# An antibody interface on a coral WSC domain

The target is the WSC domain of a polycystin-1-related protein from Acropora millepora: VPWLVGCYRYDFDSSIEVSYHLDHAEPFSCVRLCASNESFRYAAVKNGRSCLCLARVEEKNRLNSSFCDVSCSEEMVNFTCGGKNVASVYSTA

The starting binder is an antibody Fv: VH: EVQLVQSGAEVKKPGSSVKVSCKASGGTFSKFNLSWVRQAPGQGLEWMGGIILVLDLKNYAQKFQGRVTITADESTSTAYMELSSLRSEDTAVYYCARIDLSKGNLFDSWGQGTLVTVSS VL: NFMLTQPHSVSESPGKTVTISCTRSSGSDGGNYVYWYQQRPGSAPTTVIYRNTNRASGVPDRFSGSIDSSSNSASLTISGLKTEDEADYYCQSYDEETNYHVFGGGTKLTVL

Computed backbone of the complex, before any changes:
Amino acid sequence: VPWLVGCYRYDFDSSIEVSYHLDHAEPFSCVRLCASNESFRYAAVKNGRSCLCLARVEEKNRLNSSFCDVSCSEEMVNFTCGGKNVASVYSTA
Amino acid sequence: EVQLVQSGAEVKKPGSSVKVSCKASGGTFSKFNLSWVRQAPGQGLEWMGGIILVLDLKNYAQKFQGRVTITADESTSTAYMELSSLRSEDTAVYYCARIDLSKGNLFDSWGQGTLVTVSS
Amino acid sequence: NFMLTQPHSVSESPGKTVTISCTRSSGSDGGNYVYWYQQRPGSAPTTVIYRNTNRASGVPDRFSGSIDSSSNSASLTISGLKTEDEADYYCQSYDEETNYHVFGGGTKLTVL
Repeated sequence: VPWLVGCYRYDFDSSIEVSYHLDHAEPFSCVRLCASNESFRYAAVKNGRSCLCLARVEEKNRLNSSFCDVSCSEEMVNFTCGGKNVASVYSTA
Repeated sequence: EVQLVQSGAEVKKPGSSVKVSCKASGGTFSKFNLSWVRQAPGQGLEWMGGIILVLDLKNYAQKFQGRVTITADESTSTAYMELSSLRSEDTAVYYCARIDLSKGNLFDSWGQGTLVTVSS
Repeated sequence: NFMLTQPHSVSESPGKTVTISCTRSSGSDGGNYVYWYQQRPGSAPTTVIYRNTNRASGVPDRFSGSIDSSSNSASLTISGLKTEDEADYYCQSYDEETNYHVFGGGTKLTVL
């Protein structure tokens, strides 16, 4: 089960970023993709369907969870998939 | 270090199919992100499609949708690309290549290439 | 989706500097990383530059990558040209909207 770390501004400095579009964006697939490489400790979901793999997050970019108001695909009702210019960040651990 | 070794050259007739193999060593095959890239004589590199093994997720370039099939056998650490309904313009060297996500979308390991010649 | 455009060929004398451009088609978001590969005849491509500016292991520091966001382009610059640099060079990016990997058309570098 994906573990939500928080909602962050989309500006992820100094992290290794791999962007991937999933047909049915959801935290599980994004976490599984990013966890395939030990360098990535976080998986960020944005725009409802984009997956970013991150080595770290910047706490200065953390926002109130209400900013991540975009629902994931309809089968993932209890998860968030980012918001306007923000990402829902999940742990790969 | 990841190494990719491909099957040998093939000569095919128009209308037939070809299946090229790509055997991996090094790394953990079940975590690989593999693609097939072809290159016609004197031409550039052309991405055909790929497979993300952890997700069992395949993606094909629109040009090849319906003619290409990419599969993998984890027990032998081997990926396959099958191209059907061959035409003369499919004559090319076909490469398998692996993306190392720690370096972004870099193809950091390439097979030696497989020449497929389609002629009557 | 987008296309990457490179000059078909460039040439320059040993010891000089050459720059190979890679321009993304209009209508694309200008945020994608660019990767550069060298390919000699009969061989698979090998990495030169990854994520815009990072040299691959073993690549001499006379090879450098850069980007120009205002023109939606990237460049591979080779200073102190040597005859061994004669090869084909490809840029590549990833289109996150389609999940396609896009290669430029390639540039043949001739060292005269």

The site consists of a strand from E17 to L22, a helix carrying S29, R32, L33 and S36, and the adjoining loops. Binder residues are marked HC (heavy chain) or LC (light chain), and unmarked residues belong to the target. Numbering is sequential along each chain.

At the start, HC K31, V54, L55 and L101 lie against the helix, while HC I52 and L57 and LC Y94, E96 and N99 meet the strand. Each variant is built on, and compared with, the best so far, called the working design. All structures and outcomes here are computed, not measured.

## The loops around the helix and Y20

The first variant combines HC K31Y with HC D100S, and predicted affinity falls sharply. In the working design, HC K31 rests on S36 and HC D100 grazes N37. The mutations remove two charges and add a bulky ring, but the variant cannot be placed reliably on the target, so its contacts offer no explanation.

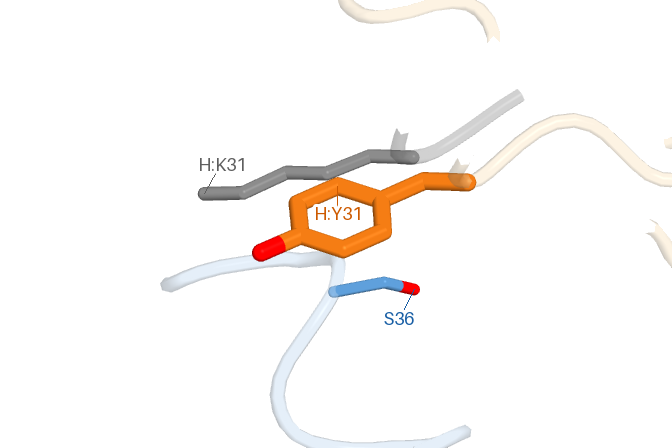
HC K31Y beside S36, with the old side chain gray, the new one orange and the target blue. The close-ups each come from a single predicted structure, whose polar contacts are dashed; the description keeps to bonds found in a majority of the models.

Pairing HC I52F with HC D100S is predicted to be very harmful. HC I52 ordinarily sits against Y20, where phenylalanine may be too large, although no dependable structure emerges to check this. HC D100S is common to both variants so far, making it a suspect, but it is never tested alone.

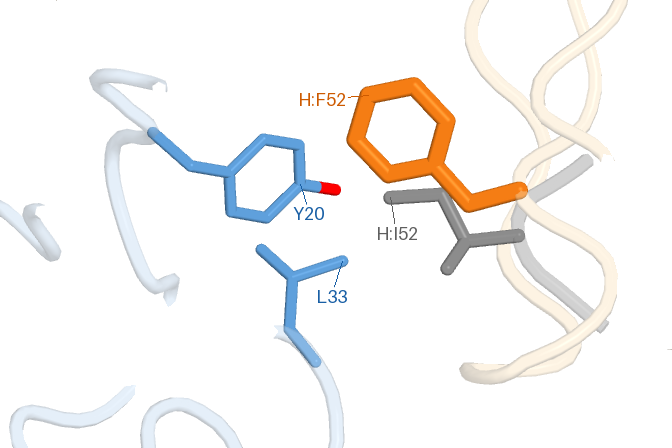
HC I52F with target Y20 and L33.

HC S102T together with LC N99S is predicted to be harmless, with no clear gain. HC 102 stays at the fringe, near N37 and F40. The serine at LC 99 still hydrogen-bonds to H21 but lacks the asparagine's contact with Y20. Elsewhere, HC N33 engages Y20 as HC I52 releases it, so gains and losses may cancel. Neither mutation is kept.

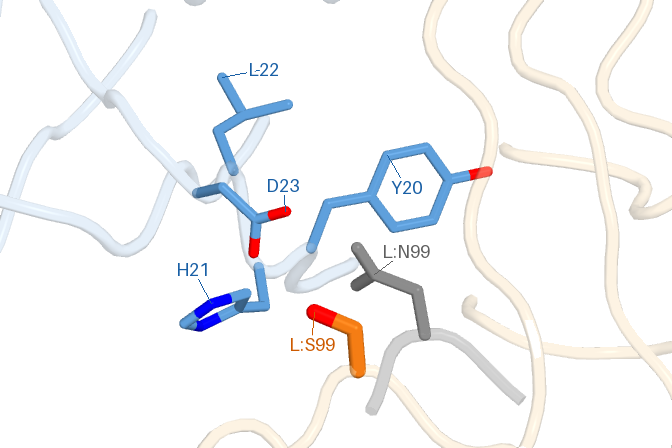
LC N99S with target Y20, H21, L22 and D23.

With HC I52L and HC L55T, the Fv is predicted to bind much more weakly. The original side chains cover Y20 (HC I52) and S29 and R32 (HC L55). The new binding geometry is uncertain, but reshaping one hydrophobic residue while making another shorter and more polar plausibly spoils the fit of CDR-H2.

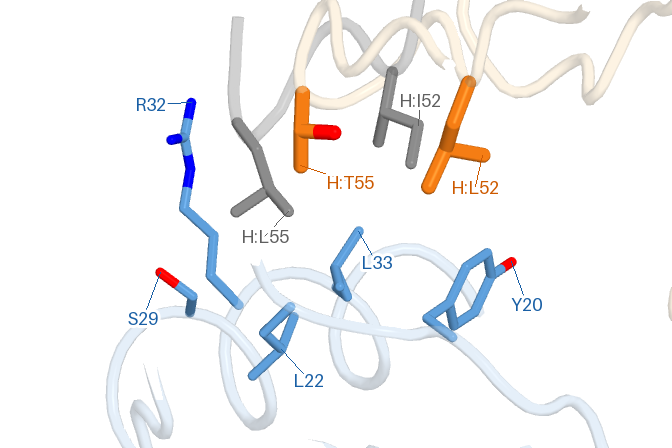
HC I52L and HC L55T with target Y20, L22, S29, R32 and L33.

## CDR-H3 between strand and helix

HC G104H, made on the unchanged starting design, is predicted to be harmful. Glycine only brushes I16 and V18, whereas histidine lies along S15, I16 and E17 and hydrogen-bonds to their backbone. Extra contacts need not mean a better design: HC L101 leaves L33 and LC N99 leaves Y20, suggesting that making room for the ring disturbs the surrounding fit.

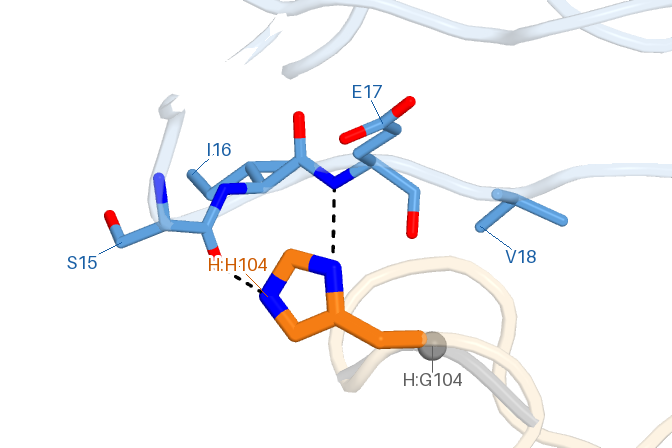
HC G104H with target S15, I16, E17 and V18.

The next mutation is HC L101W, and predicted affinity falls. Leucine makes a hydrophobic contact with L33, while the tryptophan variant has no trustworthy placement. A large, rigid indole may simply not fit here.

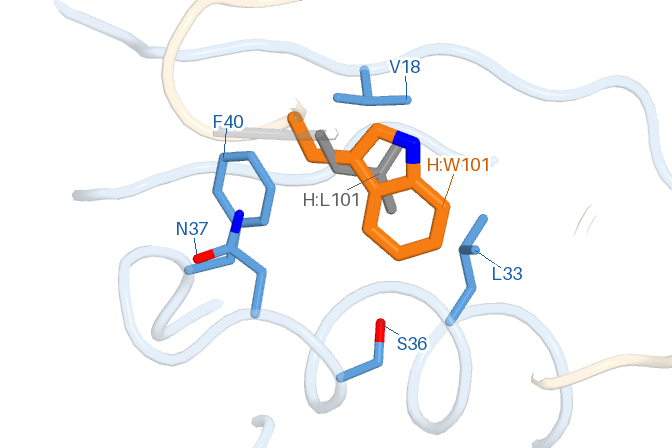
HC L101W with target V18, L33, S36, N37 and F40.

The combination of HC L101M and HC N105H is predicted to be helpful. Methionine keeps the leucine's contact with L33 and also reaches Y20 and F40, as suits a flexible, nonpolar chain. At HC 105, asparagine only skims V18 and S19, but histidine settles against V18 and Y20 and hydrogen-bonds to the S19 backbone. Either mutation could account for the gain, and both enter the working design.

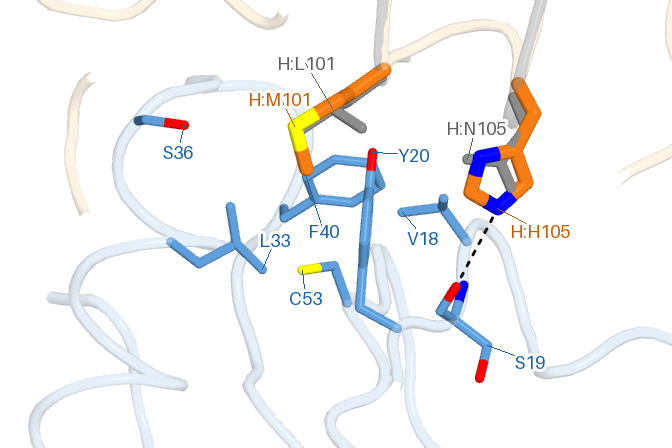
HC L101M and HC N105H with target residues including V18, S19, Y20, L33 and F40.

A variant carrying HC M101V and HC H105M is predicted to bind more weakly. Valine touches N37 and F40 but misses Y20 and L33. Methionine at HC 105 still covers V18 and Y20, yet loses the bond to the S19 backbone. Shorter reach and the missing hydrogen bond may both contribute.

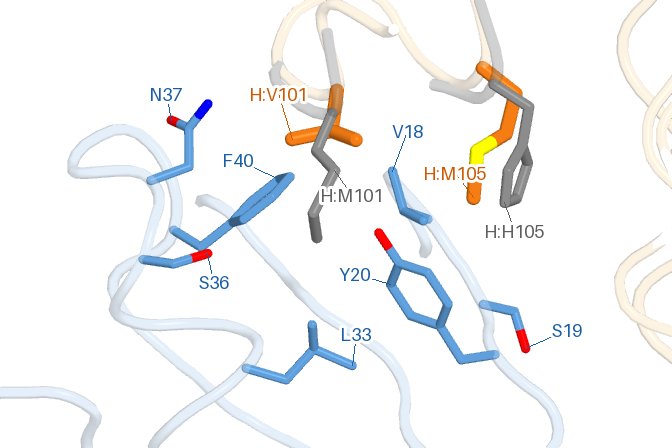
HC M101V and HC H105M with target residues including V18, S19, Y20, L33 and F40.

When HC H105M is made alone, predicted affinity falls. Methionine only grazes V18, S19 and Y20, and the backbone hydrogen bond disappears, as does the one from HC V54 to R32. Histidine stays in the working design, probably favored because its ring offers both a flat packing surface and polar nitrogens.

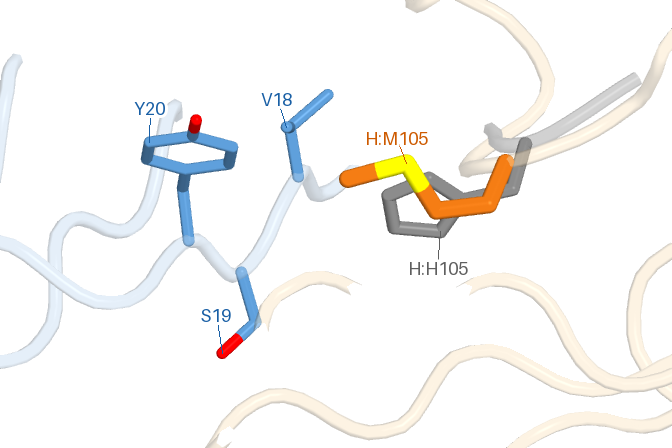
HC H105M with target V18, S19 and Y20.

## CDR-L3 and the surrounding loops

LC Y94F is predicted to be helpful and joins the working design. Both rings lie against Y20, and the only other change is a lost hydrogen bond from LC E96 to S50, so the contacts do not explain the gain. One possibility is that the tyrosine hydroxyl is costly to shield from water.

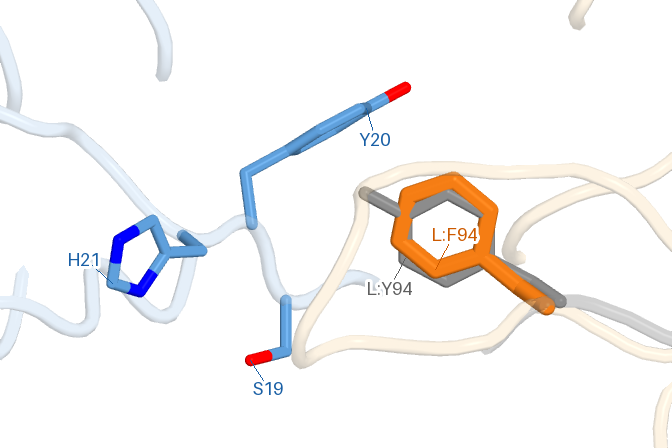
LC Y94F with target S19, Y20 and H21.

Together, HC K58T, LC Y33S and LC E96D leave predicted affinity about level, and the variant is set aside. HC 58 has no stable contact in either form, and LC 33 gives up only a glancing touch on I16. Aspartate at LC 96 packs less than glutamate but preserves the hydrogen bond to S19, which may be enough.

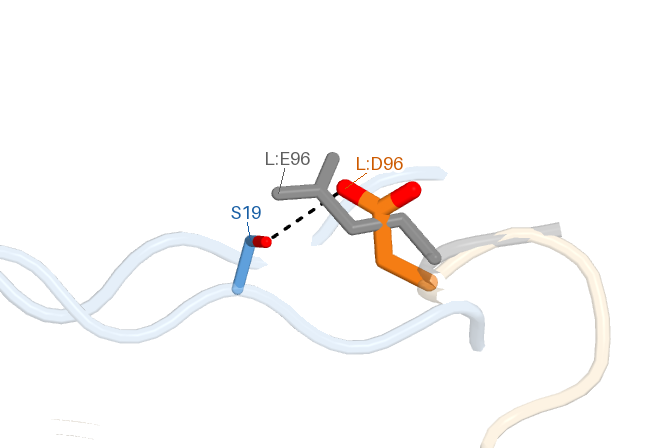
LC E96D beside target S19.

With HC N33I, HC K58T and LC E96D, the Fv is predicted to bind more tightly, and all three are carried forward. HC 33 trades a hydrogen bond to Y20 for light contact with Y20 and L33. LC D96 retains both bonding and packing at S19, and HC T58 stays clear of the target. A nonpolar residue may suit the surroundings of HC 33, but no variant isolates that mutation, and the contacts show no obvious gain.

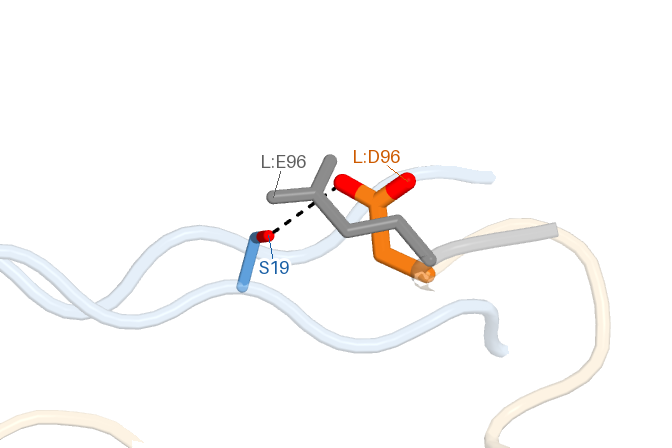
LC E96D and target S19 in this variant.

The set HC T28I, LC D29I and LC D96E is predicted to be harmless but brings no advantage, so the working design stands. Neither HC 28 nor LC 29 holds onto the target, before or after. Glutamate at LC 96 still touches S19 without the hydrogen bond, while HC M101 picks up contact with Y20. Either acid appears acceptable at LC 96.

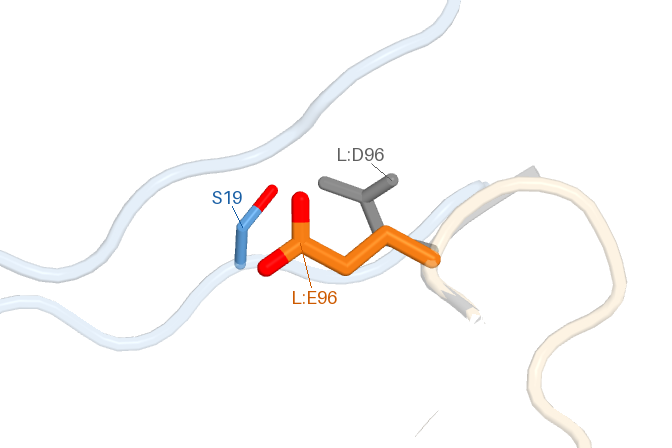
LC D96E beside target S19.

Combining HC K31S, HC I33D and LC D96E is predicted to be very harmful. Serine keeps the lysine's contact with S36. Aspartate at HC 33 engages Y20 more closely than isoleucine and hydrogen-bonds to it, but may pay heavily for putting a charge in nonpolar surroundings. LC E96 still bonds to S19 while approaching the similarly charged E17. Charge burial and repulsion are both plausible, and the three mutations cannot be separated.

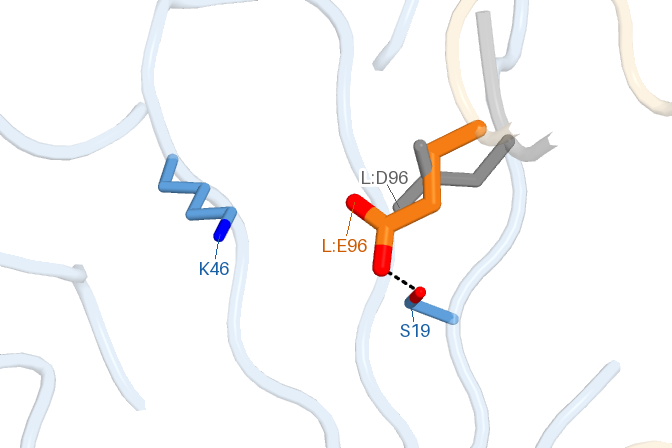
LC D96E with target S19 and K46.

With HC M101V and LC N99V, predicted affinity falls steeply. Valine at HC 101 retains V18 and F40 but loses L33. Valine at LC 99 touches H21 but cannot replace the asparagine's hydrogen bond to its backbone. CDR-H2 also sheds packing against Y20, R32 and S36, suggesting a disturbance across the interface.

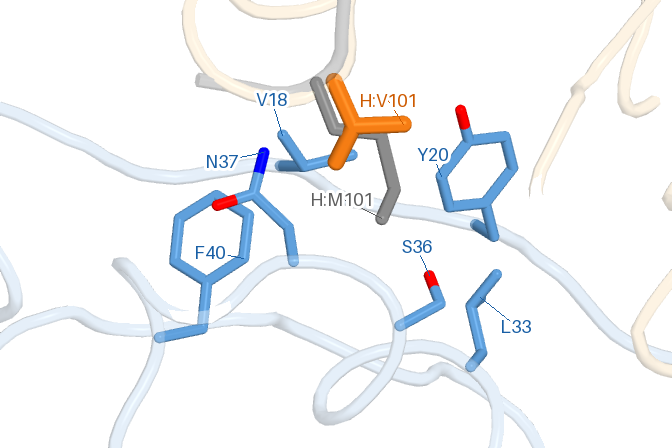
HC M101V with target V18, Y20, L33, S36, N37 and F40.

## The whole interface

The best design carries HC N33I, K58T, L101M and N105H with LC Y94F and E96D. It has a confidently modelled interface and is predicted to bind much more tightly than the start.

Its sequence is: VH: EVQLVQSGAEVKKPGSSVKVSCKASGGTFSKFILSWVRQAPGQGLEWMGGIILVLDLTNYAQKFQGRVTITADESTSTAYMELSSLRSEDTAVYYCARIDMSKGHLFDSWGQGTLVTVSS VL: NFMLTQPHSVSESPGKTVTISCTRSSGSDGGNYVYWYQQRPGSAPTTVIYRNTNRASGVPDRFSGSIDSSSNSASLTISGLKTEDEADYYCQSFDDETNYHVFGGGTKLTVL

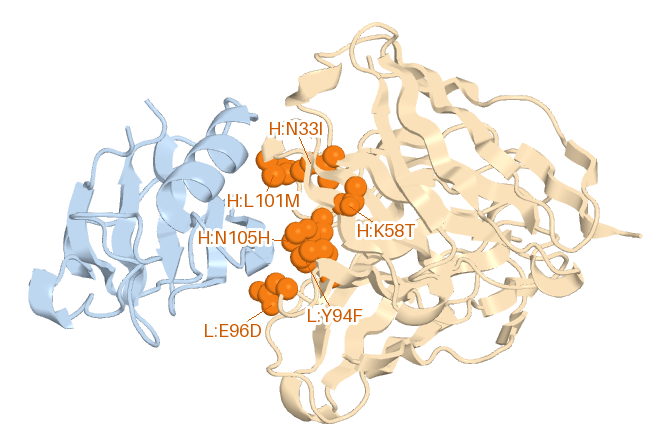
The final complex, with the target pale blue, the binder pale orange and side chains that differ from the start as orange spheres.

The predictions favor a binder that joins strand and helix with well-fitted, largely nonpolar side chains. HC 101 suits a long, flexible residue such as methionine, spanning V18, L33 and F40. HC 105 suits histidine, which covers V18 and Y20 while bonding to the S19 backbone. Around Y20, phenylalanine is preferred to tyrosine at LC 94, and the best design has isoleucines at HC 33 and 52. Aliphatic HC V54 and L55 cover the helix, with HC K31 at S36.

Along the strand, the favored design keeps polar partners: an acid at LC 96 for S19, and a small hydrogen-bonding residue at LC 99 for H21. LC R51 reaches I16 and the S15 backbone.

Single mutations argue against tryptophan at HC 101, histidine in place of HC G104, and methionine at HC 105. Combined mutations warn, less specifically, against a charge at HC 33, valine at HC 101 or LC 99, and replacing HC I52, L55 or D100. On this surface, the predictions favor added contacts chiefly when the existing packing on L33 and Y20 is largely preserved.